Reshaping a minibinder against arsenate reductase

The target was arsenate reductase, or possibly one domain of it: MLEVYLGNNTNTNQDLLTILTTYGVAYRCTKACEVNREIILSLFAKTTDCFELLSPRFLRFKSQYSISLNEMIQLILQKPDQNLRLPLIVCQNHVYPAIGLDEVRTFLPRQVKEELFQASLMKQVTG

The starting design was a minibinder of 74 residues: SNPLEDQVEIKAAAIELELKKGDVKEAVEIFKRLGRNIVRFIARNRGRISKKTIEKVVKTVEELKERLKKALSN

The two are predicted to dock like this:
Amino acid sequence: MLEVYLGNNTNTNQDLLTILTTYGVAYRCTKACEVNREIILSLFAKTTDCFELLSPRFLRFKSQYSISLNEMIQLILQKPDQNLRLPLIVCQNHVYPAIGLDEVRTFLPRQVKEELFQASLMKQVTG
Amino acid sequence: SNPLEDQVEIKAAAIELELKKGDVKEAVEIFKRLGRNIVRFIARNRGRISKKTIEKVVKTVEELKERLKKALSN
Repeated sequence: MLEVYLGNNTNTNQDLLTILTTYGVAYRCTKACEVNREIILSLFAKTTDCFELLSPRFLRFKSQYSISLNEMIQLILQKPDQNLRLPLIVCQNHVYPAIGLDEVRTFLPRQVKEELFQASLMKQVTG
Repeated sequence: SNPLEDQVEIKAAAIELELKKGDVKEAVEIFKRLGRNIVRFIARNRGRISKKTIEKVVKTVEELKERLKKALSN
């Protein structure tokens, strides 16, 4: 089961979830507004480099100011949809930030990916 | 603050959270990731890390190790 942390773009969110639903991938969603301190620490705990999860603009802001961990988390939580690289997926204790529609397909079962590839080849041969 | 000290502080806070929840196994997994993060950071920044930063990081790691040993023995 995938853990999906949704971004602010409703259309992108729906397209991403539609792919997962269409191909029978189990998932659980969390909206950006539901992100809290415990979630932030849990995501950071699953990474080797915690800064991979933070937007480039947030990292530039952080680099310009001396802030504590508590201040950093509070700033992230003011606008998690802007400060985190959302949407992101947690799968098998690994975090995949900034997931696009192409990247989400890597989470589909191998059998489904093979069927989609074979269907594409049939279109080229018959067309 | 120094990026290595930030990473250590973050992982320490995550370990404390899991220990408060009673999930010692997850706390140990986070500790292992912290070790890898420290090794990778030191390798990328050879000779640019102050002795004070290294000493603080080592002290924090040893304190976390002792807390985890106690939690595992309970």

The site on the target combined helices and loops. The helices supplied a largely nonpolar surface of Leu41, Phe44, Ala45, Cys50, Phe51, Leu69 and Met72, along with the charged Glu38, Lys46 and Lys62. A short polar loop carried Thr47, Thr48 and Asp49, and other loop residues included Ser66, Ile67, Ser68 and Asn93.

All structures and binding effects described here were computed, so they are plausible estimates rather than measurements. Each variant was made from, and compared with, the best design so far, called the parent. The first parent was the starting design, which could not be placed reliably on the target.

The first variant carried P3V in the binder's first helix, and computed binding stayed about the same. Valine frees the backbone from the constraint of the proline ring, but the binder still had no settled position, and Pro3 was kept.

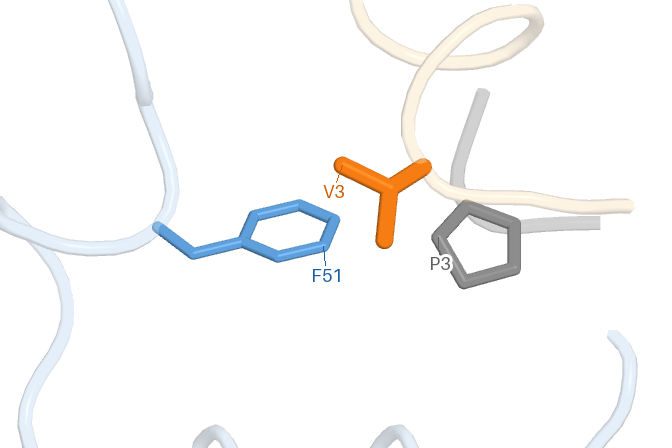
P3V is shown with target Phe51, with the old side chain in gray, the new one in orange and the target residue in blue. The close-ups each come from a single predicted structure, whose polar contacts are dashed; the text goes by what most predictions agree on, which may be fewer bonds.

Q7L in the first helix and R33E in the second were together predicted to weaken binding. One made a polar side chain nonpolar and the other reversed a charge. With no dependable placement before or after, contacts could not explain the result.

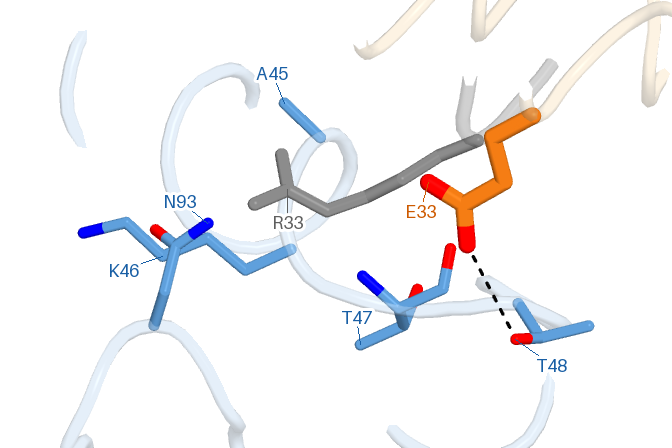
R33E is shown with target Ala45, Lys46, Thr47, Thr48 and Asn93.

With D6T and Q7F, computed binding went down. These neighboring substitutions took a negative charge from the first helix and added an aromatic ring. The complex remained ill defined, and neither change could be blamed separately.

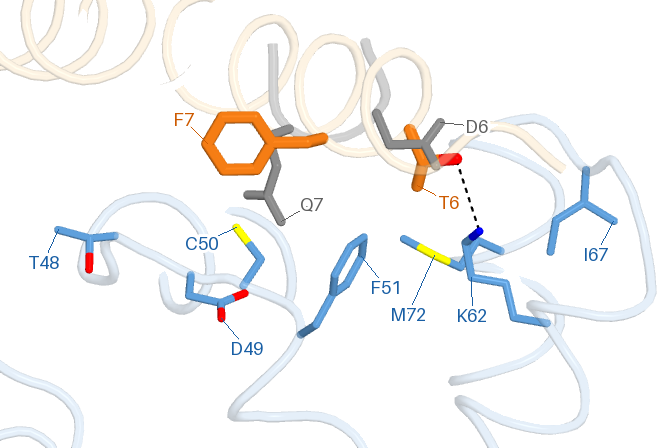
D6T and Q7F appear with target residues including Asp49, Cys50, Phe51 and Lys62.

Pairing Q7M with A14L lowered computed binding as well. Both made the first helix more hydrophobic, but the added nonpolar surface did not settle the binder onto the target.

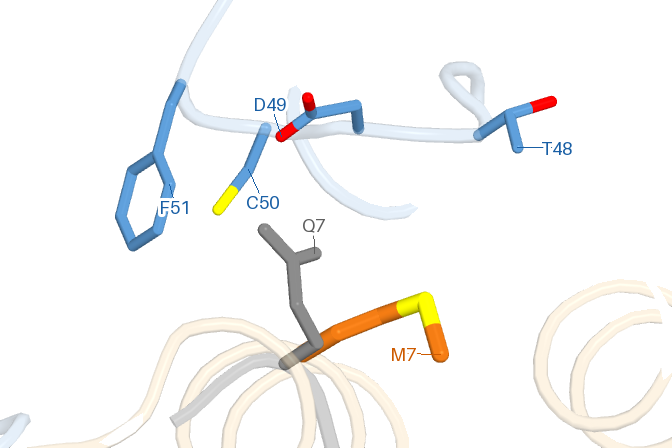
Q7M is drawn with target Thr48, Asp49, Cys50 and Phe51.

The next variant, Q7A with L17I, was predicted to bind more weakly. It cut binder Gln7 back to a methyl group and moved the branch of residue 17 closer to the backbone, which helices generally tolerate less well. Its position on the target was again uncertain.

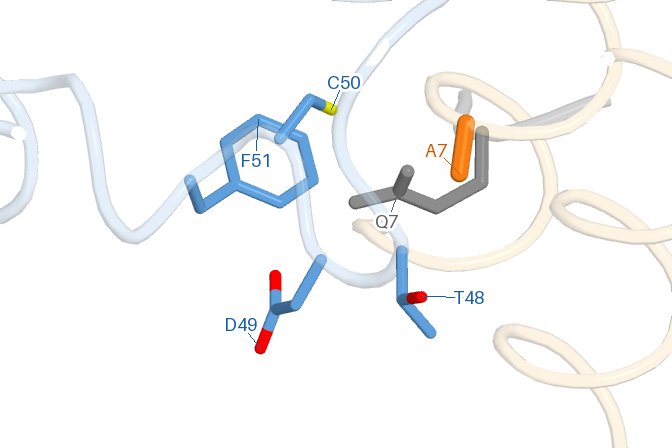
Q7A is seen with target Thr48, Asp49, Cys50 and Phe51.

When K11I accompanied L17I, computed binding also fell. Two beta-branched residues may have burdened the first helix, but there were no trustworthy contacts to consult. The starting design remained the parent.

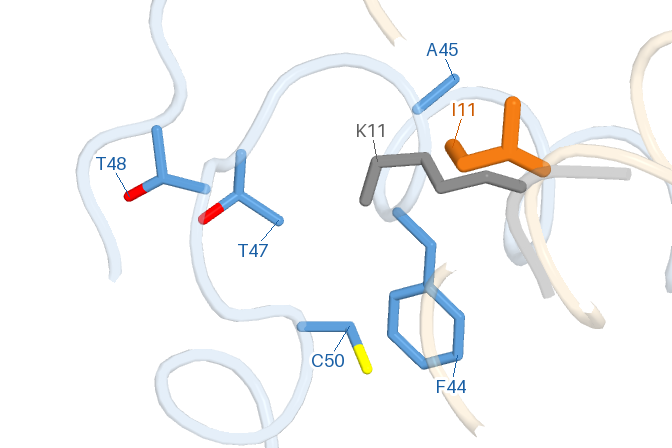
K11I is shown with target Phe44, Ala45, Thr47, Thr48 and Cys50.

N37S and R40Y, both in the second helix, sent computed binding up sharply. The binder now took a well-defined position, in which its Ser37 formed a hydrogen bond to the backbone of target Thr48 and its Tyr40 rested against the same threonine. A small hydroxyl group and a broad ring plausibly suited a loop that offered both backbone polarity and some surface to cover. The gain belonged to the pair, since they arrived together, and this variant became the parent.

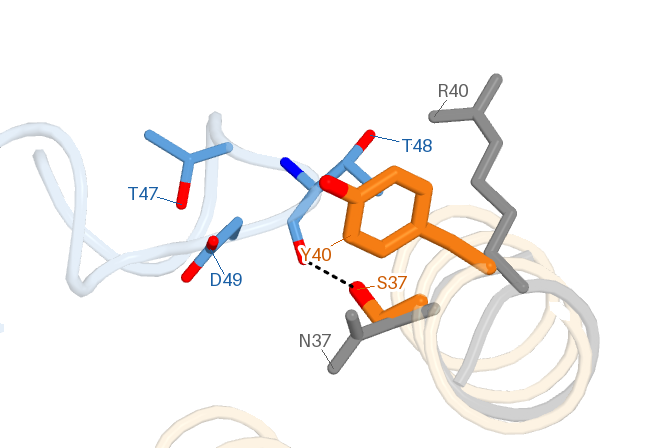
N37S and R40Y appear with target Thr47, Thr48 and Asp49.

K11Y alone was predicted to weaken binding greatly. Binder Lys11 had lain against target Ala45 and hydrogen-bonded to the backbone of target Thr47, and tyrosine did the same. The losses appeared elsewhere: binder Gln7 gave up its hydrogen bond and packing with target Asp49, and binder Phe41 also lost contact with that aspartate. The bulky ring probably disturbed how the two helices met the loop, a reminder that a substitution can keep its own contacts while costing those of other residues. Lys11 stayed.

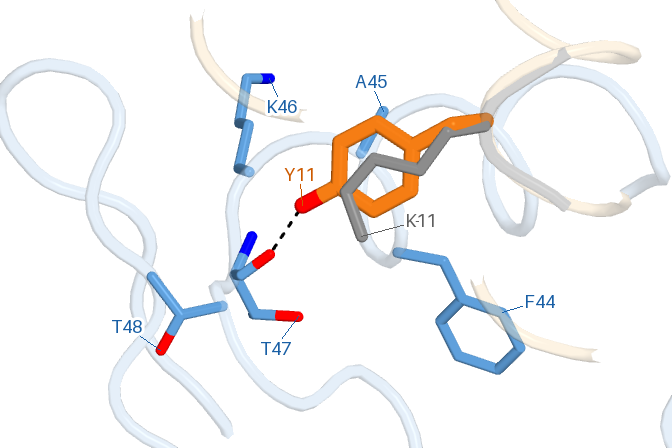
K11Y is drawn with the target stretch from Phe44 to Thr48.

Computed binding went up with D6I and Q7N. Binder Asp6 had touched target Phe51 and formed a salt bridge with target Lys62. Ile6 gave up the salt bridge, kept Phe51 and reached target Met72, which binder Ile10 no longer touched. Binder Asn7, one carbon shorter than glutamine, preserved the hydrogen bonds to target Asp49 and the Cys50 backbone, as well as the packing on those residues. Nonpolar contact at position 6 may have been worth more than the charge pair, though the shorter amide could also have helped. Both substitutions were carried forward.

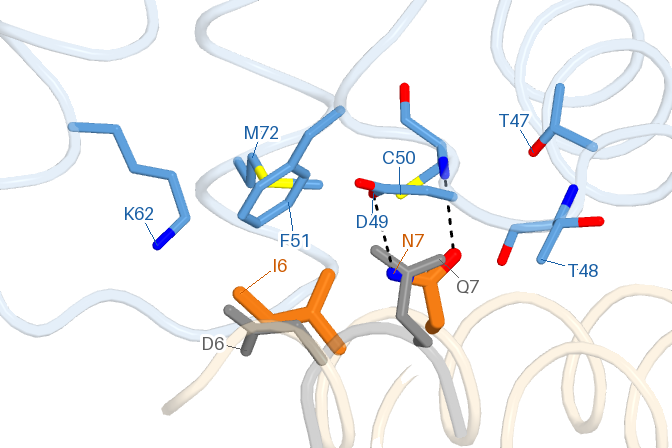
D6I and Q7N are shown with target residues including Asp49, Cys50, Phe51, Lys62 and Met72.

N7I with A14Q brought a steep drop in computed binding, and the binder could no longer be placed with confidence. An isoleucine side chain cannot make the hydrogen bonds that binder Asn7 had made to target Asp49 and Cys50. Binder Ala14 had only grazed target Leu41 and Ala45, and glutamine may have been too large or too polar for that spot. Either change could have been responsible, and neither was kept.

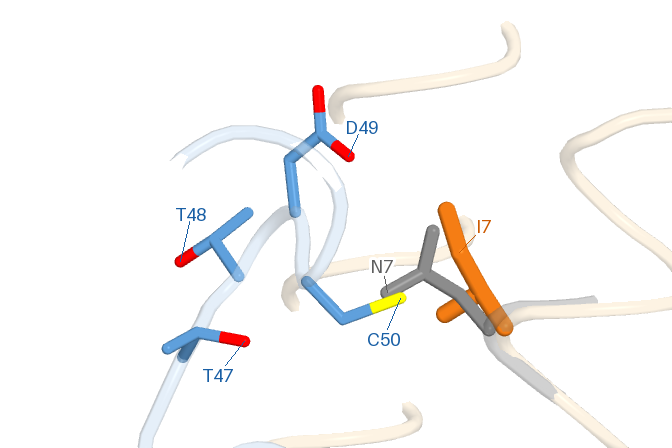
N7I is laid onto the parent's pose, with target Thr47, Thr48, Asp49 and Cys50.

The combination of N7V and K11N was predicted to weaken binding. Binder Val7 leaned on target Phe51 in place of the asparagine's contacts with Asp49 and Cys50. Binder Asn11 lost the lysine's hydrogen bond to the target Thr47 backbone and only brushed Ala45, while binder Ile10 left target Cys50. The second helix gained contacts, with Ser37 packing against target Thr48, Tyr40 hydrogen-bonding to target Asp49 and Phe41 meeting target Phe51. These apparently did not make up for the first helix's losses, and the parent was retained.

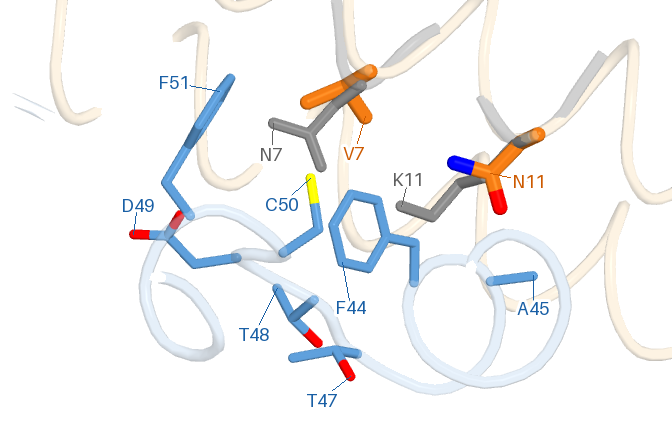
N7V and K11N appear with target residues including Ala45, Thr47, Asp49, Cys50 and Phe51.

With E18M and S37Q, computed binding went far down. Binder position 18 made no lasting contact with the target as either glutamate or methionine. Binder Gln37 pressed against target Thr48 without the serine's backbone hydrogen bond, and binder Arg33 came away from target Lys46. The longer side chain may have crowded the loop, although an effect of E18M on the binder itself could not be excluded. The pair was dropped.

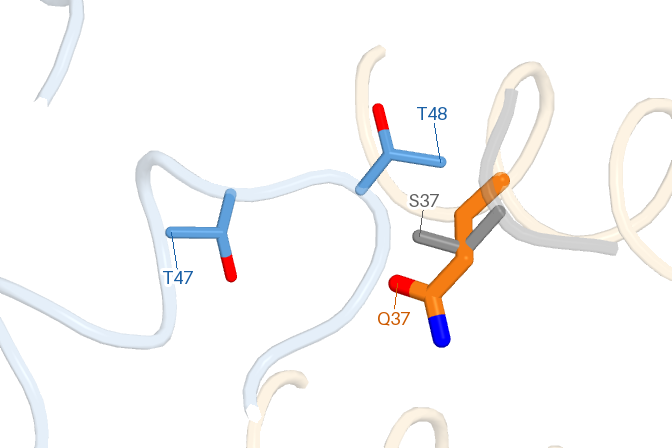
S37Q is seen with target Thr47 and Thr48.

I10A, in the first helix, was predicted to strengthen binding. Binder Ile10 had contacted target Phe44, Cys50 and Leu69, and alanine kept Phe44 and Leu69. Around it the interface grew. Binder Ile6 reached target Leu69, binder Lys11 added a hydrogen bond to the backbone of target Phe44, and binder Ser1 formed a backbone-to-backbone hydrogen bond with target Ile67. The likely reading was that isoleucine had propped the helix away from the surface, and a methyl group let it sit closer. This variant became the parent.

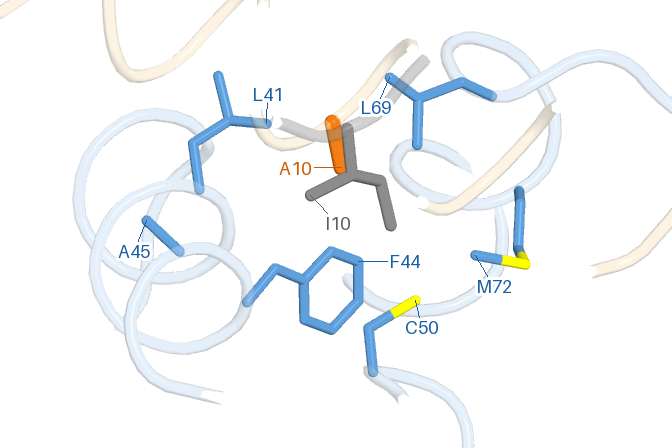
I10A is drawn with target Leu41, Phe44, Ala45, Cys50, Leu69 and Met72.

R33L left computed binding essentially unchanged. Binder Arg33 had hydrogen-bonded to the backbone of target Ala45 and lain along Ala45 and Lys46. Leucine lost the hydrogen bond but kept the packing and extended it to target Thr47, while binder Ser37 gained packing against target Thr48. The exchange appeared to be roughly even, and the parent kept Arg33.

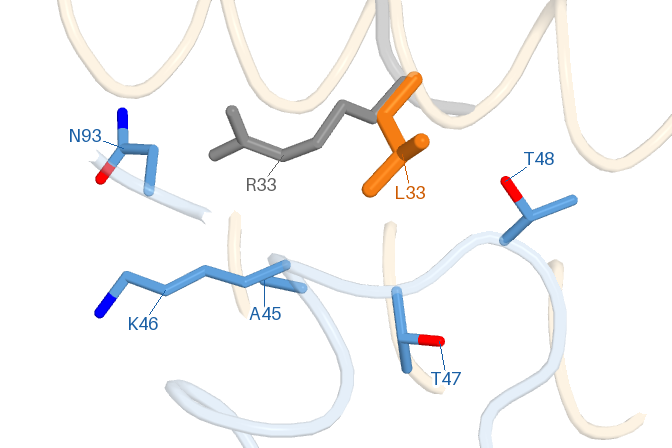
R33L is shown with target Ala45, Lys46, Thr47, Thr48 and Asn93.

Together, I6D and K11Y were predicted to weaken binding severely. Back as aspartate, binder residue 6 touched target Phe51 but lost Leu69 and Met72, and its earlier salt bridge did not return. Binder Tyr11 rested on target Ala45 and kept the hydrogen bond to the Thr47 backbone, but lost the one to Phe44. Binder Ser1 and Arg33 also parted from target Ile67 and Lys46, respectively. The result agreed with the predicted cost of K11Y alone, so the share due to I6D remained unknown. Neither was carried forward.

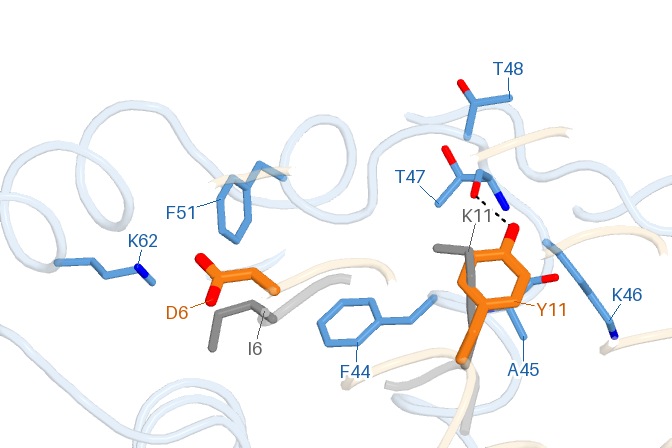
I6D and K11Y appear with target residues including Phe44, Ala45, Thr47, Phe51 and Lys62.

Computed binding fell a long way with N7Y and K11E. Binder Tyr7 lay against target Ala45, Thr47 and Thr48 instead of hydrogen-bonding to Asp49 and Cys50. Binder Glu11 touched target Ala45 but lost the backbone hydrogen bonds to Phe44 and Thr47, as expected of a carboxylate, which cannot donate to carbonyl oxygens as lysine can. The whole binder shifted: its Ile6 left target Met72 and met Phe44 and Cys50, its Ala10 traded target Leu69 for Ala45, and its Ser1 released target Ile67. This suggested that the parent's residues at 7 and 11 helped hold the helix in register, and both were retained.

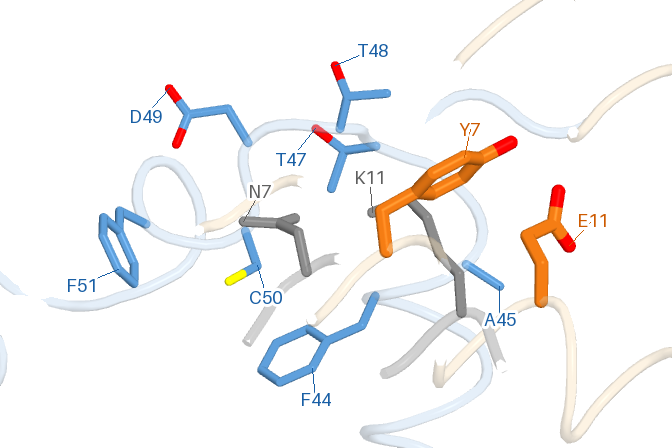
N7Y and K11E are drawn with target residues including Phe44, Ala45, Thr47, Thr48 and Asp49.

S37V made little difference to computed binding. Valine packed against target Thr48 in place of the serine's backbone hydrogen bond, and binder Leu17 lost contact with target Leu41. That hydrogen bond therefore seemed replaceable, and compactness may have mattered more at binder position 37, which would also fit the result with glutamine. Ser37 stayed.

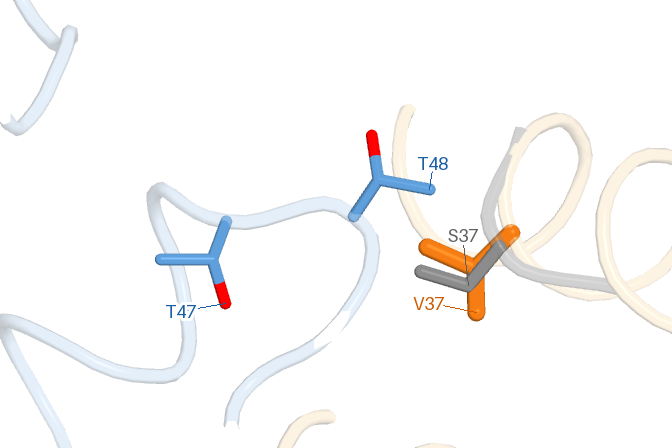
S37V is shown with target Thr47 and Thr48.

The best design overall carried D6I, Q7N, I10A, N37S and R40Y, and was predicted to bind far more strongly than the starting design. Its sequence was: SNPLEINVEAKAAAIELELKKGDVKEAVEIFKRLGRSIVYFIARNRGRISKKTIEKVVKTVEELKERLKKALSN

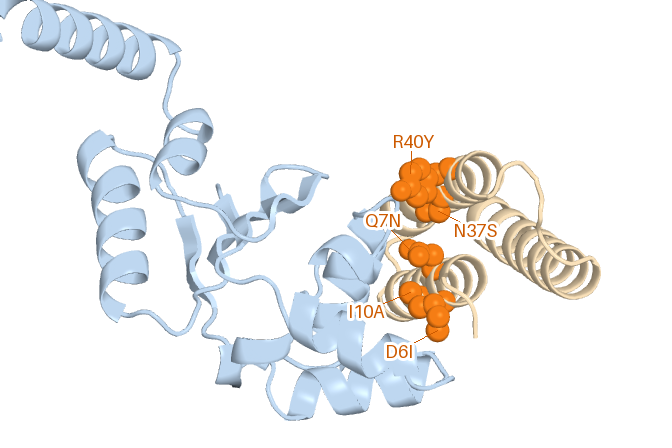
The whole final complex is shown with the target in pale blue, the binder in pale orange and the side chains that differ from the start as orange spheres.

Taken together, the predictions favored a binder that laid its first helix across the target's nonpolar surface and engaged the Thr47 to Asp49 loop from two helices. On the first helix, they favored a nonpolar side chain such as isoleucine at position 6, facing target Phe51, Leu69 and Met72, and a small one at position 10, facing target Phe44 and Leu69. Polar anchors accompanied this packing: an amide at binder position 7 for target Asp49 and the Cys50 backbone, and lysine at binder position 11 for the backbone of target Phe44 and Thr47. Farther along, binder Ala13, Ala14 and Leu17 covered target Leu41 and binder Lys21 paired with target Glu38, though none of these was tested alone.

On the second helix, the predictions favored a compact residue at position 37, serine or valine, together with tyrosine at 40 over target Thr48 and Asp49. Binder Phe41 and Arg44, never varied, met that aspartate through packing and a salt bridge, and binder position 33 accepted either arginine or leucine against target Ala45 and Lys46. The clearest things to avoid in the binder were tyrosine at 11 and the bulk of isoleucine at 10. With less certainty, because they came in paired substitutions, the predictions also disfavored nonpolar or aromatic residues at 7, acidic residues at 6 or 11, and glutamine at 14 or 37.